Mutations in a minibinder designed against a DUF4259 domain-containing protein

The starting design is an 86-residue, three-helix minibinder modelled against a DUF4259 domain-containing protein from Actinomycetes. All structures and outcomes here are model predictions, and experiments might show different effects on binding.

Target sequence: MNTPMEATRSAVAQVWQGVLDGTISRDEAHRWAAPWVEGDSGVEDPMTNSGLQHLHGFDLVWVDDARTTVRHGGGGLPAHTRTDVQQAFAAWRTACDSYDADPAGYLRRVKAAALAALSEESR

Starting design: MSNRKKLSEEDLKEIVKEVIIEAFIDNPPSGFSNKIYVIYNLKKYLRKLAKEEGFSEESLELLLKLLEKYIDKVYEAVEEELKKSQ

Here is the predicted structure of the unmutated complex.
């Protein structure tokens, strides 16, 4: 199965499902997402960006037994279990629905919560 | 890599806060399983920024420490807020 050529909501979902089904490796999902995550992607949809960020990270493995440091690719214990990948997919779809119901309101709540938390931590 | 520009602690706090806010607006979090990667990616970005701007090794170390200090609480607060509207 070929990976999509464009970064859209449906493309992100297809690659994510492929990881869960085993038809797309985690390394392949990472490489597919990399041009958009590591560059100036021009992707306007924040939820597509969020999904790309997930896919880009599914190849992370622990480099140490204490699980404090990760790296991309290679052998090792995955930082994300299959269950983590599956739960993240469900959460991302729910978040997409919430965002679509009120995009500006969604982003305002994200910003406000982040600012409030930062204000508390920097006191 | 040493002997680069040093910044005040307040400058570093402002940089980290702006980076976290921008990241969350551009890539809203959607679950705690993503947090490991968000932290990893933000650290990678801060290292790149330090190289490009000529920050000292000491300043970069403080940026990374401040990121670690702030990011868990911010991530939890945003996730908690977003769950209220489900």
């Amino acid at each position: 199965m070929n990976t999509p050529m464009e970064a859209t909501r449906s493309a992100v979902a297809q690659v994510w499902q492929g990881v869960l089904d085993g038809t797309i490796s985690r390394d392949e999902a990472h490489r597919w997402a990399a041009p958009w995550v590591e560059g100036d992607s021009g992707v306007e949809d924040p939820m597509t960006n969020s999904g790309l960020q997930h896919l880009h990270g599914f190849d992370l493995v622990w480099v140490d037994d204490a699980r404090t440091t990760v790296r991309h690719g290679g052998g090792g214990l995955p930082a994300h279990t299959r269950t983590d990948v599956q739960q993240a997919f469900a959460a991302w779809r729910t978040a997409c629905d919430s965002y679509d119901a009120d995009p500006a309101g969604y982003l305002r709540r994200v910003k406000a919560a982040a600012l409030a938390a930062l204000s508390e931590e920097s006191r | 890599m040493s002997n680069r520009k040093k910044l005040s602690e307040e400058d570093l706090k402002e940089i980290v806060k702006e980076v976290i806010i921008e990241a969350f607006i551009d890539n809203p979090p959607s679950g705690f399983s993503n947090k490991i990667y968000v932290i990893y990616n933000l650290k990678k970005y801060l290292r790149k920024l330090a190289k490009e701007e000529g920050f000292s090794e000491e300043s970069l170390e403080l940026l990374l420490k401040l990121l670690e200090k702030y990011i868990d609480k911010v991530y939890e607060a945003v996730e908690e807020e977003l769950k209220k509207s489900q």

Binder helices 1 and 3 lie along the target's C-terminal helix, from Tyr106 to Ser122. The loop after helix 1 runs past target Ser50, His54 and Trp92, while helix 2 reaches target His56 and the strand residues Leu60, Trp62, Val70 and His72. Each round mutates the baseline, meaning the best design so far, and is compared with it.

In round 1, Val74Ala is favored by the calculation. The valine in helix 3 contacts target Ala114, Ala117 and Leu118, whereas alanine keeps only Leu118. Binder Lys73 loses its salt bridge to target Glu121, but helix 1 gains contacts: Ile20 meets target Leu118, and Lys13 and Lys17 reach target Ser122. The smaller side chain may let the helices settle together more closely. Ala74 joins the baseline.

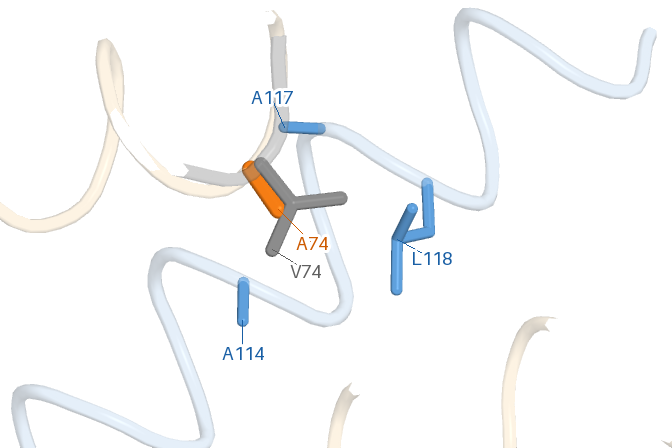
Val74Ala with target Ala114, Ala117 and Leu118; in close-ups the old side chain is gray, the new one orange and the target's residues blue. Throughout, dashed lines are the polar contacts of just the one model drawn; only those that persist from model to model count as bonds in the text.

Round 2 tests Ile36Val, which is predicted to be harmless but no improvement. This helix 2 residue stays against target Trp62 and gives up Ala79, a contact that appears dispensable. The baseline keeps isoleucine.

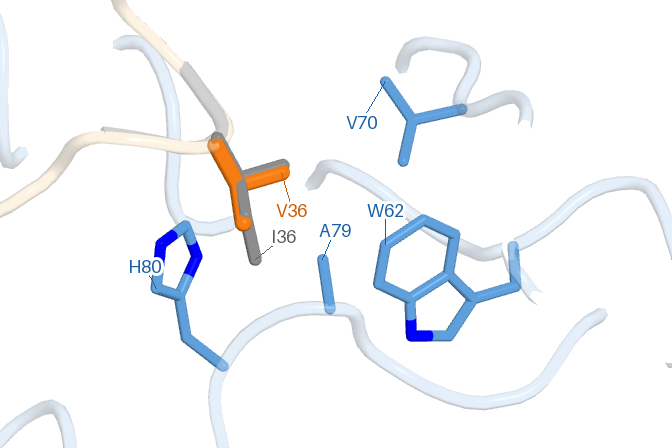
Ile36Val with target Trp62, Val70, Ala79 and His80.

Tyr37Arg + Tyr40Gln, in round 3, comes out level in the prediction. In helix 2, Tyr37 hydrogen-bonds to target His56 and touches Gln53, Gly57 and Leu60; arginine instead lies against His54, Gly57 and His80. Binder Gln40 retains target Val70 and trades His72 for Leu60. This patch seems to accept flexible polar side chains in place of rings, though opposing effects could cancel. Neither mutation is kept.

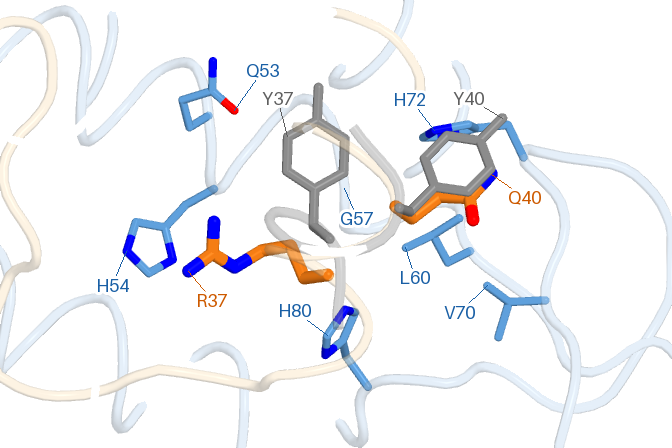
Tyr37Arg + Tyr40Gln with target Gln53, His54, Gly57, Leu60, Val70, His72 and His80.

The calculation is indifferent to Asp26Lys + Asn34Gly in round 4. At the end of helix 1, Asp26 only grazes target Pro46 and Asn49, and lysine makes a backbone hydrogen bond to Asn49. In the loop, glycine gives up most of the asparagine's contact with target His54. Neither original side chain looks essential, and the baseline stands.

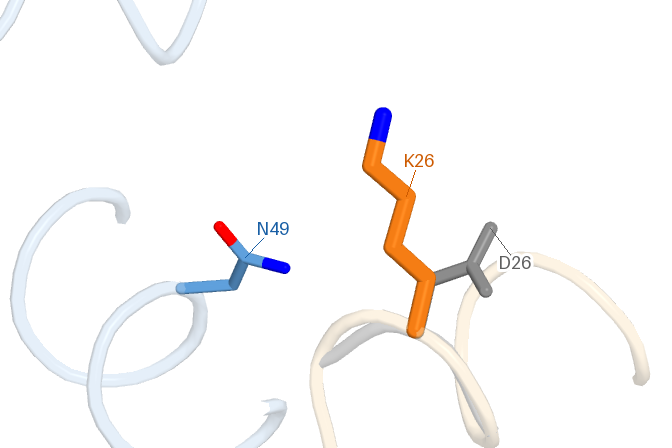
Asp26Lys with target Asn49.

In round 5, Ile25Tyr is predicted to be harmful and is dropped. The helix 1 isoleucine rests against target Lys111, and tyrosine adds Leu107. Farther away, however, binder Phe32, Ile36 and Tyr40 lose target Gln87, Trp62 and Val70, respectively. The bulkier ring may disturb how the rest of the binder sits.

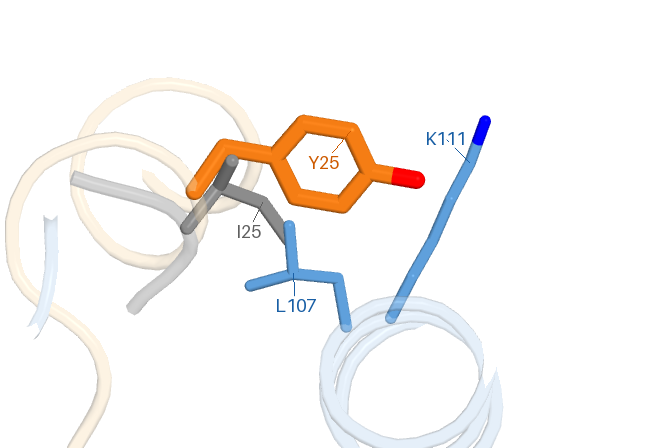
Ile25Tyr with target Leu107 and Lys111.

Round 6 introduces Gly31Tyr, which is neither favored nor disfavored. The loop glycine scarcely reaches target Ala91, whereas tyrosine meets Val110 and the binder shifts position. Binder Ile21 loses target Lys111 and Ala114, while binder Ile25 picks up Ala114 and Leu115. The gains and losses apparently balance, and glycine stays.

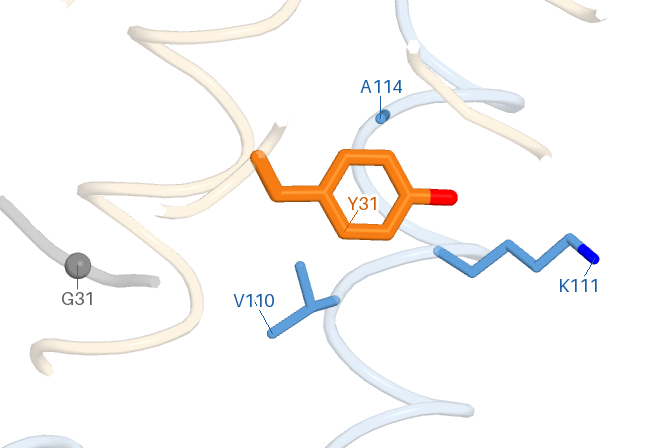
Gly31Tyr with target Val110, Lys111 and Ala114, the old binder laid onto the new pose.

Ile21Tyr comes out behind in the prediction for round 7. From helix 1, isoleucine nestles among target Lys111, Ala114, Leu115 and Leu118, but tyrosine keeps only Lys111. Binder Lys13, Lys17 and Tyr70 also lose contacts with target Ser122. A compact aliphatic group probably fits this largely nonpolar surface better than a long, rigid ring, and Ile21 is retained.

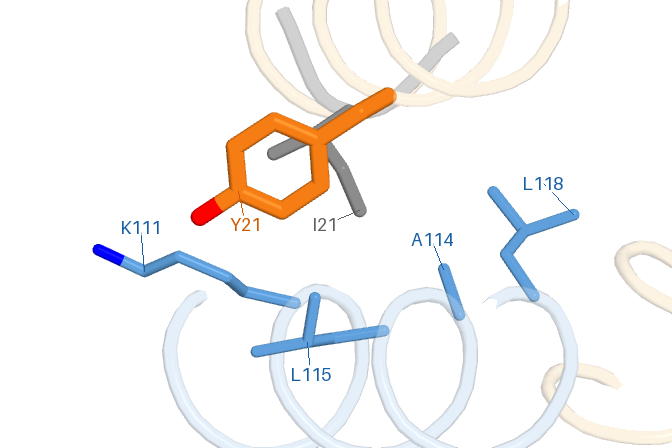
Ile21Tyr with target Lys111, Ala114, Leu115 and Leu118.

In round 8, the calculation disfavors Phe24Met. The phenylalanine in helix 1 covers target Val110 and Ala114, which methionine only brushes, and neighboring binder Ile21 loses Ala114 too. Methionine is also hydrophobic, so the ring's bulk and shape seem to matter over these small target side chains. The baseline is unchanged.

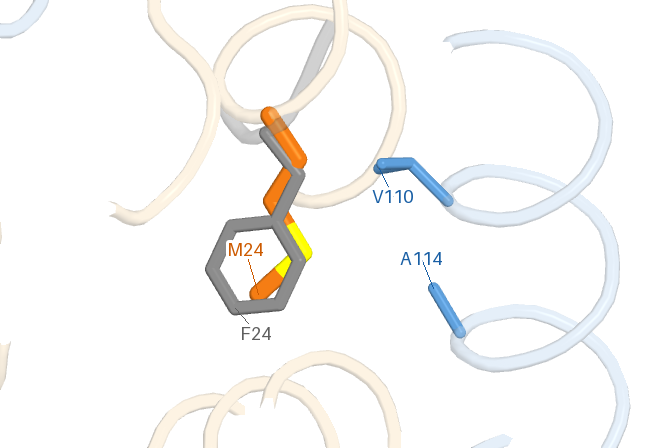
Phe24Met with target Val110 and Ala114.

Round 9 makes Lys17Leu, and it is predicted to be harmful. This helix 1 lysine lies against target Leu118 and hydrogen-bonds to Ser122. Leucine preserves the Leu118 contact but cannot form that bond, and binder Lys13 also loses its bond to the Ser122 backbone. The end of the target helix appears to suit a long side chain with a polar tip, so lysine remains.

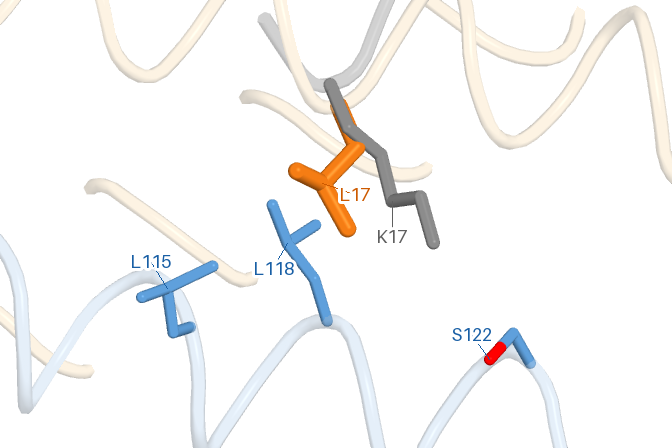
Lys17Leu with target Leu115, Leu118 and Ser122.

Tyr70Phe + Ala77Ile, both in helix 3, comes out ahead in the prediction for round 10. Phenylalanine keeps the tyrosine's contacts with target Leu118, Glu121 and Ser122. Isoleucine extends the alanine's reach from target Ala113 to Ala117, which binder Lys73 now touches as well. Fuller cover of these alanines is a plausible cause, but neither mutation is tested alone. Both enter the baseline.

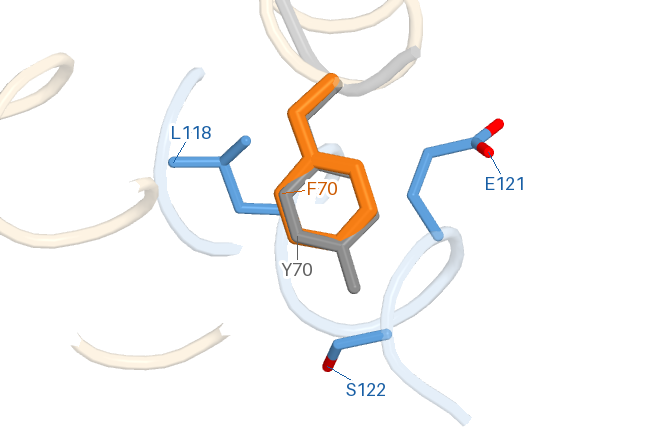
Tyr70Phe with target Leu118, Glu121 and Ser122.

In round 11, Phe24Ala is strongly disfavored and is discarded. The binder ring's contacts with target Val110 and Ala114 shrink to a faint touch on Val110, and binder Ile21 again loses Ala114. Together with the milder penalty for methionine, this suggests that the position needs a large side chain to fill the space between the helices.

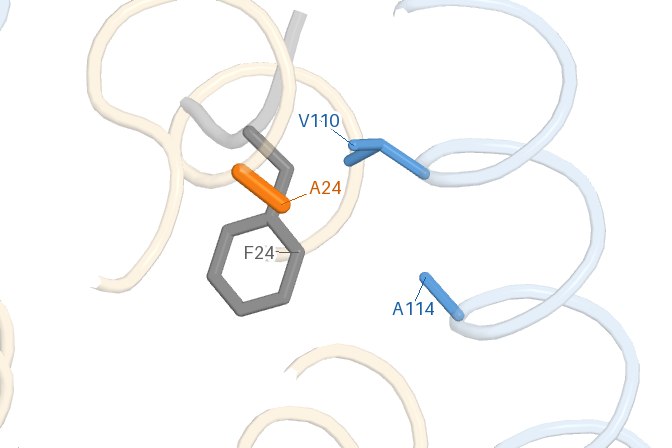
Phe24Ala with target Val110 and Ala114.

Val38Met falls far behind in the prediction for round 12. The helix 2 valine has no consistent contact with the target, while methionine reaches target Gln53 and binder Ile36 gains target His80. These contacts do not explain the penalty, which might arise from crowding within the binder. Valine is kept.

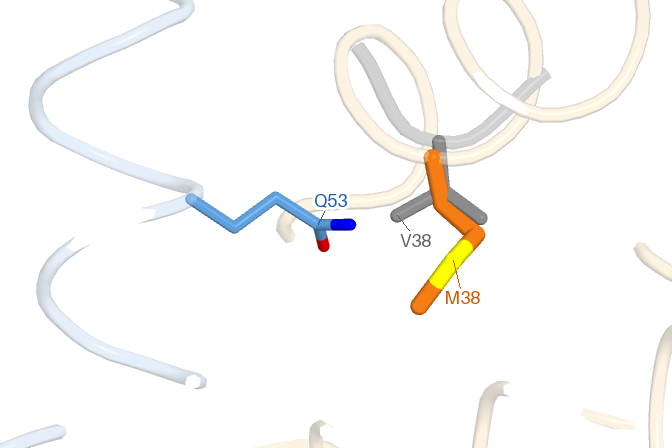
Val38Met with target Gln53.

Round 13 combines Ser30Asn + Asn34Pro, a pair predicted to be very harmful. Both loop positions gain contacts. Asparagine stays against target Trp92, as serine does, and adds hydrogen bonds to Ser50 and His54; proline keeps target His54 and adds His80. Strain from the larger asparagine or the rigid proline could outweigh these gains, but the two effects cannot be separated. Neither is carried forward.

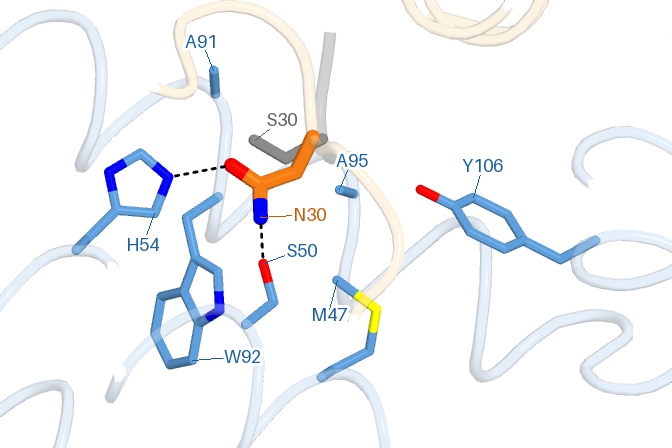
Ser30Asn with target Met47, Ser50, His54, Ala91, Trp92, Ala95 and Tyr106.

In round 14, the calculation strongly disfavors Ile20Lys + Ser30Thr. In the baseline, Ile20 in helix 1 touches target Leu118 and Ser30 in the loop touches target Trp92. The mutant cannot be placed reliably on the target, so its contacts are unknown. A charge at a nonpolar contact or an added branch in the loop could be responsible, and both mutations are dropped.

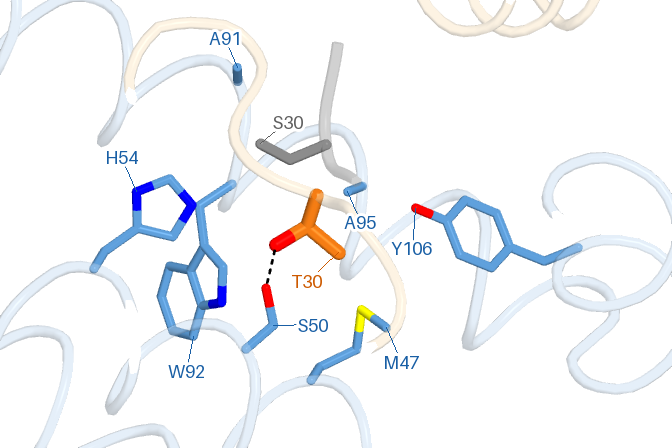
Ser30Thr with target Met47, Ser50, His54, Ala91, Trp92, Ala95 and Tyr106.

Leu82Ser, in round 15, is predicted to do substantial harm. Near the end of helix 3, leucine sits against target Tyr106 and Val110, whereas serine makes no lasting contact. Binder Lys13 and Lys17 also lose target Ser122 at the other end of the target helix. The leucine probably serves as a hydrophobic anchor that a small polar group cannot replace, and it stays.

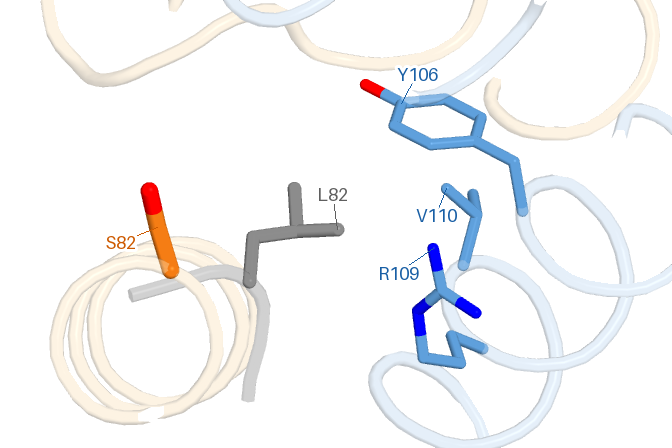
Leu82Ser with target Tyr106, Arg109 and Val110.

Round 16 tests Tyr37Glu, which is predicted to be helpful. Glutamate keeps the tyrosine's hydrogen bond to target His56 and its contacts with Gln53 and Gly57, giving up Leu60. Elsewhere, binder Lys17 and Phe70 lie less closely against target Ser122. A carboxylate may be a better partner for the histidine than a hydroxyl is; the arginine tried earlier, in a double mutant, lacks this bond and brings no gain. Glu37 joins the baseline.

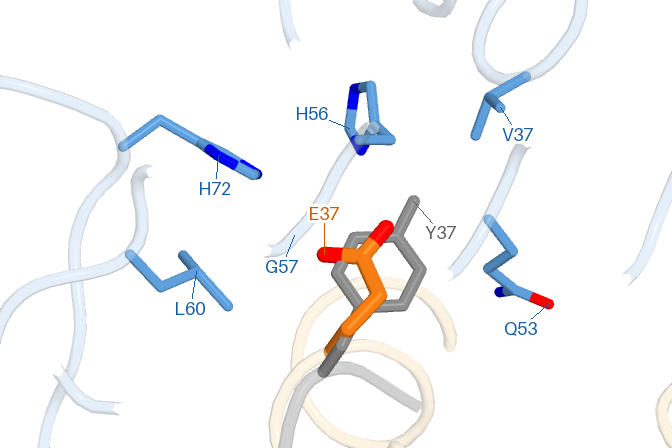
Tyr37Glu with target Val37, Gln53, His56, Gly57, Leu60 and His72.

In round 17, Ile36Thr leaves the prediction essentially unchanged. Isoleucine here contacts target Trp62, Val70 and Ala79, and threonine keeps only Val70. As with valine, a smaller branched side chain is tolerated, suggesting that this helix 2 position contributes little through its size. The baseline keeps Ile36.

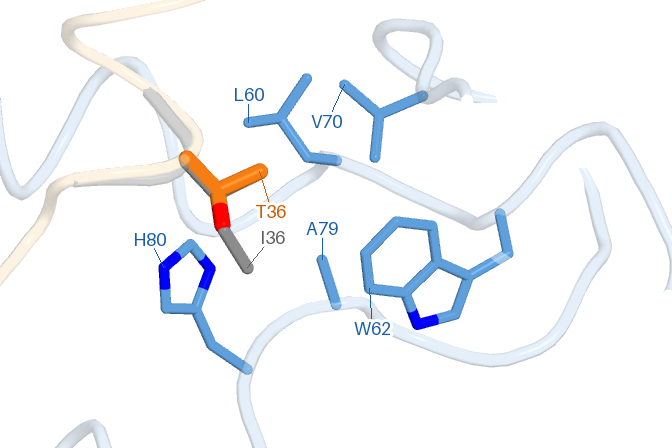
Ile36Thr with target Leu60, Trp62, Val70, Ala79 and His80.

The best design overall is the one from round 16, carrying Tyr37Glu + Tyr70Phe + Val74Ala + Ala77Ile. It comes out far ahead of the starting design in the prediction, and its interface is modelled with confidence.

Final design: MSNRKKLSEEDLKEIVKEVIIEAFIDNPPSGFSNKIEVIYNLKKYLRKLAKEEGFSEESLELLLKLLEKFIDKAYEIVEEELKKSQ

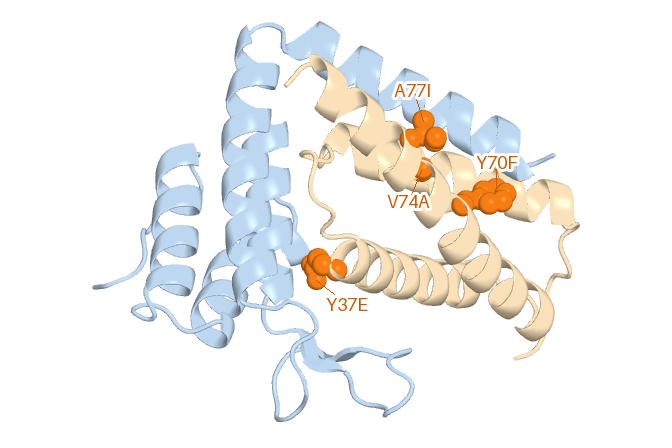
The whole final complex, with the target pale blue, the binder pale orange and the side chains that differ from the start as orange spheres.

The predictions favor a binder that covers the target's C-terminal helix with well-fitted nonpolar side chains. On the binder, this means a compact aliphatic residue at 21 against target Ala114, Leu115 and Leu118, an aromatic ring at 24 over target Val110 and Ala114, and leucine at 82 by target Tyr106. In helix 3, they favor a small alanine at 74, along with Phe70 and Ile77 as a pair. The favored polar partners are binder Lys17 for target Ser122 and binder Glu37 for target His56, while binder position 36 tolerates smaller residues.

The predictions argue against tyrosine at binder positions 21 and 25, smaller side chains at 24 and 82, leucine at 17 and methionine at 38. Binder Ser30, Ile20 and Asn34 are best not changed in the combinations tried, though no single one is shown to be responsible. Added contacts alone are a poor guide, since several disfavored designs gain them and the favored substitutions at 37 and 74 each give some up.